# Substitutions in a minibinder against Tse2

The target is the Tse2 ADP-ribosyltransferase toxin domain-containing protein.

Target sequence: MPRLFRAMKEGEGGLPEEGESARTLGIRPGIDVPVNTPEELFRPGQGGLSVSPDDPLNFPMFRRPPEYQGVGKDQVWTITAAELEPDLAYRPDPTSARHGFIEPARPMTLADYQRALARTRGLWRKATPAAAKRRDSNDA

Starting binder: NKYTPKEKLAIDKAEFAKARAKYLKALEKGPQFLLNTPKGKRILAEYFSKKEKASGQADVIEEQQ

This is the structural model for those sequences.
């Protein structure tokens, strides 16, 4: 079960901020998923919350904060794919090894999927900063 | 004759929905069709281009709220 990473704004209580943006815990209807209304069914294989598996350096540079050799502003958070069960699952992006989705484990309404994502909020942990790796690479 | 931010988003989402449908249909042939054929590569490039355009417009609207 892979470790999954996402750069998200930090909200109250030292946990990821909930929202409907690329920088929050949540998805943008009609963009990240093909459905627009809370009652529409959203199914496995139709996209979801974007994450990167295995290594936060799999993020594009604009998403990574400086401790991960990037220029982004947001904290990097991690969760394991096992922690998504039973309502959510990880699906690798078939076109990129550096990307995947947190998706519904079975067909559910968009509203239920958003609530399932919100229920993971307390399971996300701040990822270990890449700053320790940079210290080992001193120009001396 | 300017579009409002919400009208721009609706236009961008509609264009993206067309590109996403082509992408999902093509994905039924397997990821190698999208990655390794000229037609598949065009479908994939259009998908990402339209997704990025709609994403940028959505972020503009979120900041105004």

All structures and binding effects here are computed, not measured, and could be mistaken.

## Round 1: L27→W and E62→T

This variant shows much poorer predicted binding. The binder's L27 rests against target P94, while its E62 only grazes target E20 and S21. With both replaced, no reliable bound structure emerges. Tryptophan may be too bulky beside the proline, but the two effects can't be separated. The starting design remains the template, the best design so far.

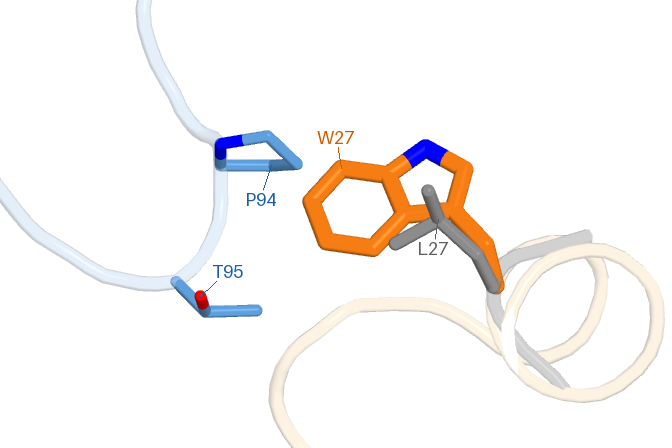
L27→W near target P94 and T95, overlaid on the earlier pose, with the old side chain gray, the new one orange and target residues blue. Each close-up shows one of several predicted models, with close polar atoms joined by dashes; the discussion ignores those that don't recur across predictions.

## Round 2: R20→F

For R20→F, we'd expect binding to be much weaker than the template's. From helix 1, the arginine hydrogen-bonds to the backbone of target V33 and leans on target P34. A phenylalanine side chain cannot make that bond, which may be part of why this variant finds no clear placement. We keep the template.

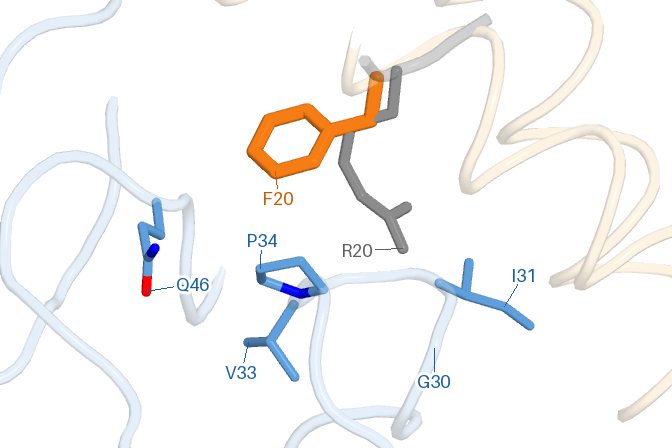
R20→F overlaid on the earlier pose, near target I31, V33 and P34.

## Round 3: L35→A

Against the template, L35→A loses heavily on predicted affinity. The leucine, in helix 2, sits against target T95, and with alanine the docking becomes uncertain. A lone methyl group probably can't cover the same surface, so L35 stays.

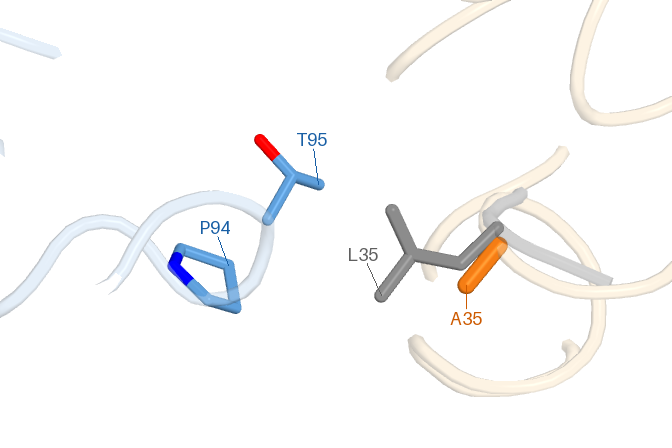
L35→A overlaid on the earlier pose, beside target P94 and T95.

## Round 4: K51→F and A54→L

With K51→F and A54→L, the prediction is a far poorer binder. Both original helix 3 residues touch target I31, and the variant has no convincing fit. Greasier side chains might seem to suit an isoleucine, but either could crowd it. Neither substitution is kept.

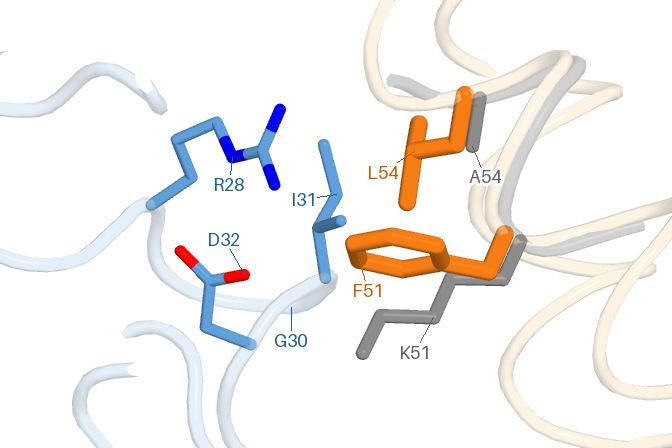
K51→F and A54→L overlaid on the earlier pose, near target R28, I31 and D32.

## Round 5: F16→L and D59→E

Modeling suggests that, with F16→L and D59→E, the binder gains a lot of affinity. In helix 1, L16 packs against target I31, as the phenylalanine does. In helix 3, D59's salt bridge to target R28 disappears, and E59 finds no lasting partner.

These contacts don't explain the gain. The smaller leucine may fit better, but neither substitution is tested alone. The pair goes into the new template.

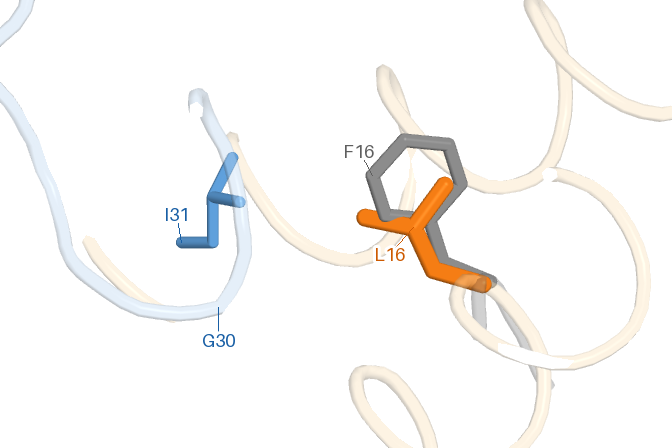
F16→L beside target G30 and I31.

## Round 6: R20→V

My read on the R20→V prediction: probably a large loss in affinity. In the current template, R20 still lies against target P34, but its hydrogen bond now goes to the backbone of target I31. With valine, the binder has no dependable position, perhaps because the side chain is too short and its branching suits a helix poorly. The template stands.

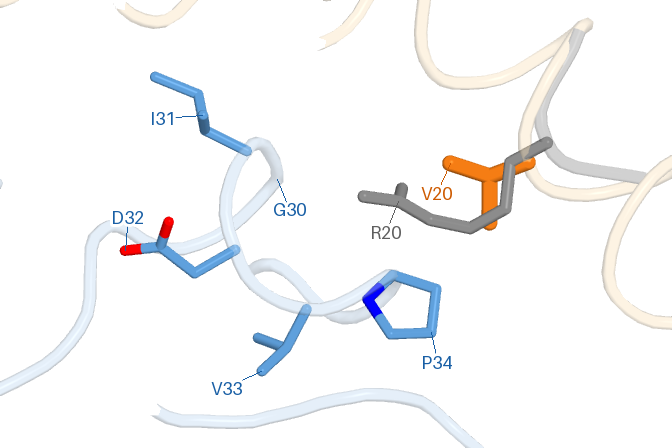
R20→V beside the target loop from G30 to P34.

## Round 7: L44→H

The L44→H variant shows essentially unchanged predicted binding. The leucine in helix 3 only brushes target T95, whereas histidine both packs against it and hydrogen-bonds to it. The cost of pulling polar groups out of water may cancel the benefit. L44 stays.

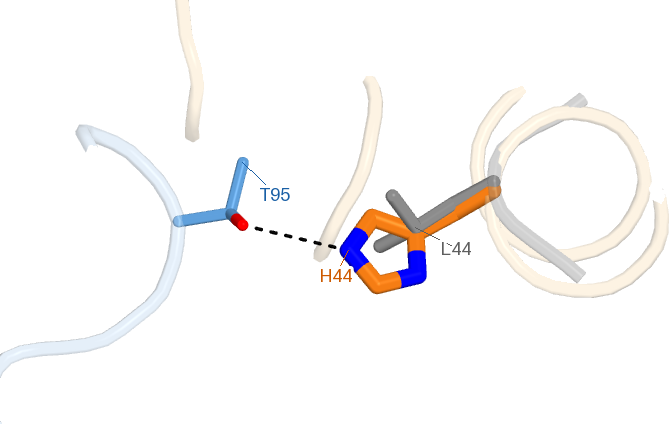
L44→H next to target T95.

## Round 8: R20→Q

With R20→Q, we'd expect weaker binding than the template's. Glutamine keeps the contact with target P34 but loses the hydrogen bond to target I31. Although it can donate such bonds, it may lack arginine's reach. It isn't carried forward.

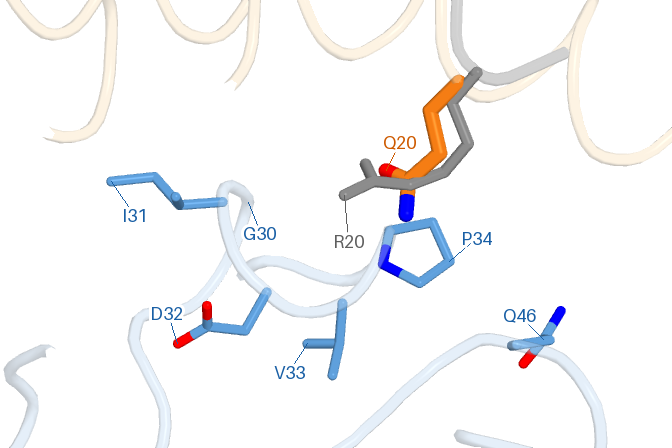
R20→Q near target I31, V33 and P34.

## Round 9: R20→H

Set against the template, R20→H loses on computed affinity. The ring lies against target V33 and P34, but arginine's backbone bond is gone. A small, polar ring apparently offers too little packing to make up for it, and the template is unchanged.

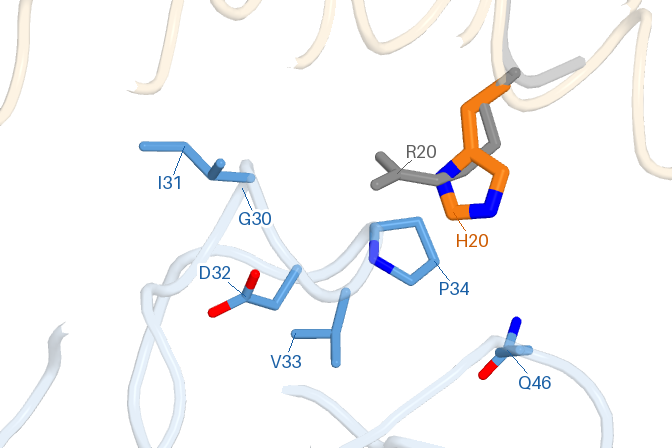
R20→H alongside target V33 and P34.

## Round 10: L16→H

L16→H gives what is predicted to be a much poorer binder. Leucine makes a hydrophobic contact with target I31, while the histidine variant can't be placed with confidence. An isoleucine side chain offers nothing to the ring's polar nitrogens, so burying them is likely costly. We keep L16.

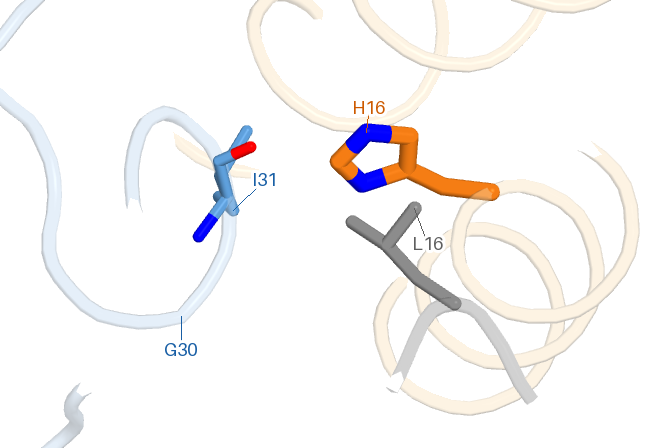
L16→H near target G30 and I31.

## Round 11: K13→Y and L35→F

Modeling suggests that K13→Y with L35→F costs the binder much of its affinity. K13, in helix 1, hydrogen-bonds to the backbone of target P29 and lies along target G30 and I31. Tyrosine holds no stable contact there.

The binder also docks differently, with F35 meeting target G45, R91, P94 and F101 in place of T95. A longer list of neighbors need not mean a better interface. Either substitution could be responsible, and both are dropped.

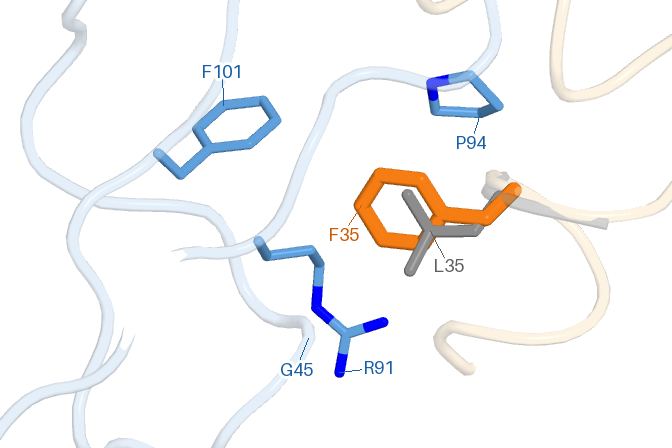
L35→F with target G45, R91, P94 and F101, the old binder overlaid on the new pose.

## Round 12: P31→L

I read the P31→L prediction as a probable steep drop in affinity. The binder's P31, in helix 2, nestles against target P94, and leucine leaves no well-defined complex. Proline's compact, rigid ring may both fit the surface and shape the local backbone. It stays.

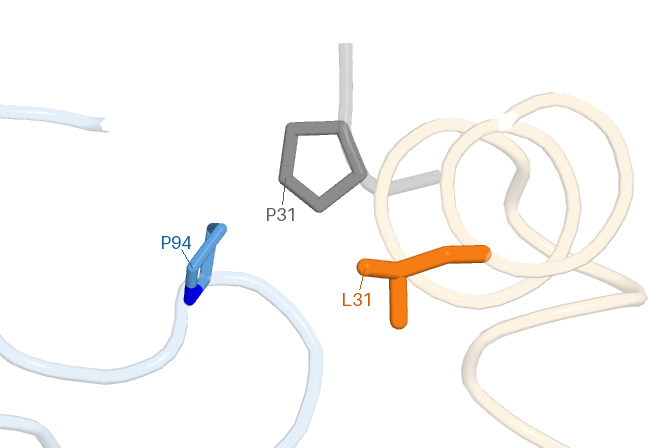
P31→L overlaid on the earlier pose, by target P94.

## Round 13: K13→R

The K13→R variant shows far poorer modeled binding. Lysine's hold on target P29, G30 and I31 gives way to an uncertain docking. Since the positive charge is preserved, shape seems to matter: arginine's broad, flat tip may not fit where lysine's amine does. The template keeps K13.

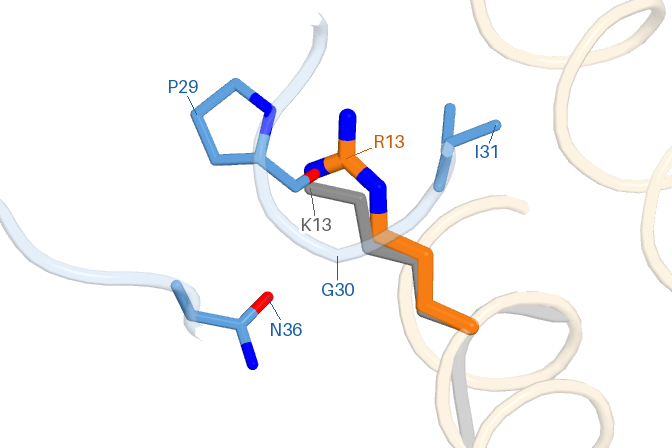
K13→R overlaid on the earlier pose, near target P29, G30, I31 and N36.

## Round 14: R20→F

For R20→F on the current template, we'd expect stronger binding. The ring gives up the hydrogen bond to target I31 but spreads across target D32, V33 and P34. Elsewhere, the binder's K13 gains a hydrogen bond to target N36, and its L24 meets target Q46. Broad nonpolar packing plausibly repays the lost bond in a way that valine, glutamine and histidine cannot.

The same substitution fares very badly in round 2. The backgrounds differ only by F16→L and D59→E, so one or both change its effect. Binder positions 16 and 20 lie a helical turn apart, and two phenylalanines there might crowd each other. F20 joins the template.

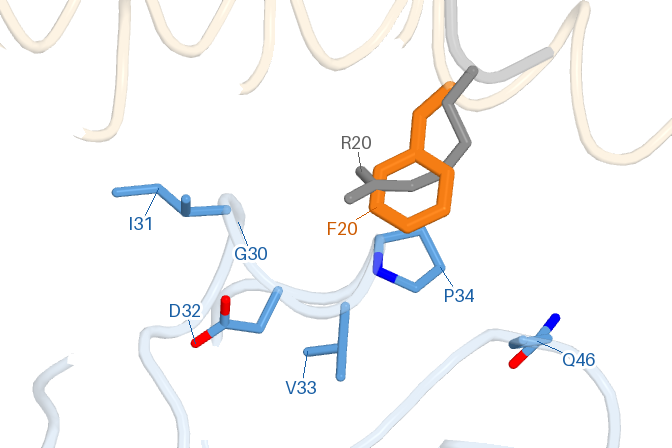
R20→F beside target D32, V33, P34 and Q46.

## Round 15: F48→L

Against the template, F48→L wins on predicted affinity. The phenylalanine in helix 3 hardly reaches target T95, and leucine makes no persistent target contact, so direct packing doesn't explain it. However, the binder's E59 gains a salt bridge to target R63, suggesting that the smaller residue lets helix 3 settle differently. L48 is carried forward.

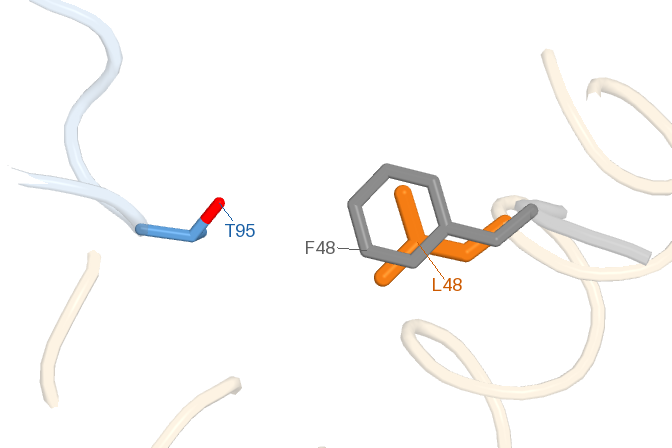
F48→L near target T95.

## Round 16: Y23→W and L35→V

With Y23→W and L35→V, expect a much poorer binder than the template. Y23, in helix 1, skims target D93, P94 and T95, while tryptophan has no consistent contact. The binder's V35 still touches target T95, but its L27 loses target P94. Either substitution might disturb the packing around this loop, and neither is kept.

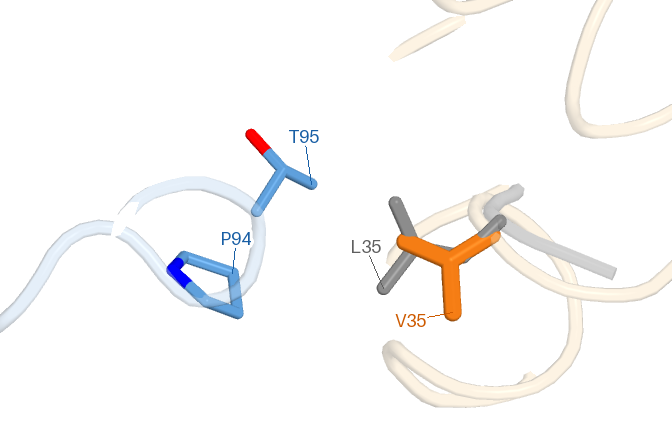
L35→V beside target P94 and T95.

## The final design: F16→L, R20→F, F48→L and D59→E

The best design is the template from round 15. It is predicted to bind far better than the start, with a confidently modeled interface.

Final binder: NKYTPKEKLAIDKAELAKAFAKYLKALEKGPQFLLNTPKGKRILAEYLSKKEKASGQAEVIEEQQ

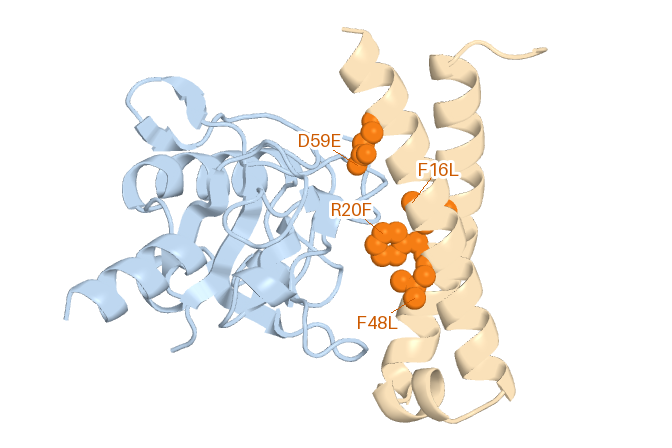
The final complex, with the target pale blue, the binder pale orange and side chains that differ from the start as orange spheres.

## What this target wants

The predictions favor a binder that covers two target loops. On the loop from P29 to N36, they favor lysine at binder position 13 for hydrogen bonding and leucine at 16 against target I31, which the binder's K51 and A54 also touch. Phenylalanine at 20 covers target D32 to P34, but is favored only in the background with L16 and E59.

At target P94 and T95, the favored side chains are nonpolar and moderate in size: the binder's L27, P31 and L35. Position 44 accepts leucine or histidine. Helix 3, with leucine at 48, adds polar links from binder S55, E59 and E62 to target R28, R63 and S21, respectively.

The predictions argue against arginine at binder position 13, histidine at 16, valine, glutamine or histidine at 20, leucine at 31 and alanine at 35. Extra bulk at 23, 27, 35, 51 and 54 also looks risky, although that evidence comes only from paired substitutions.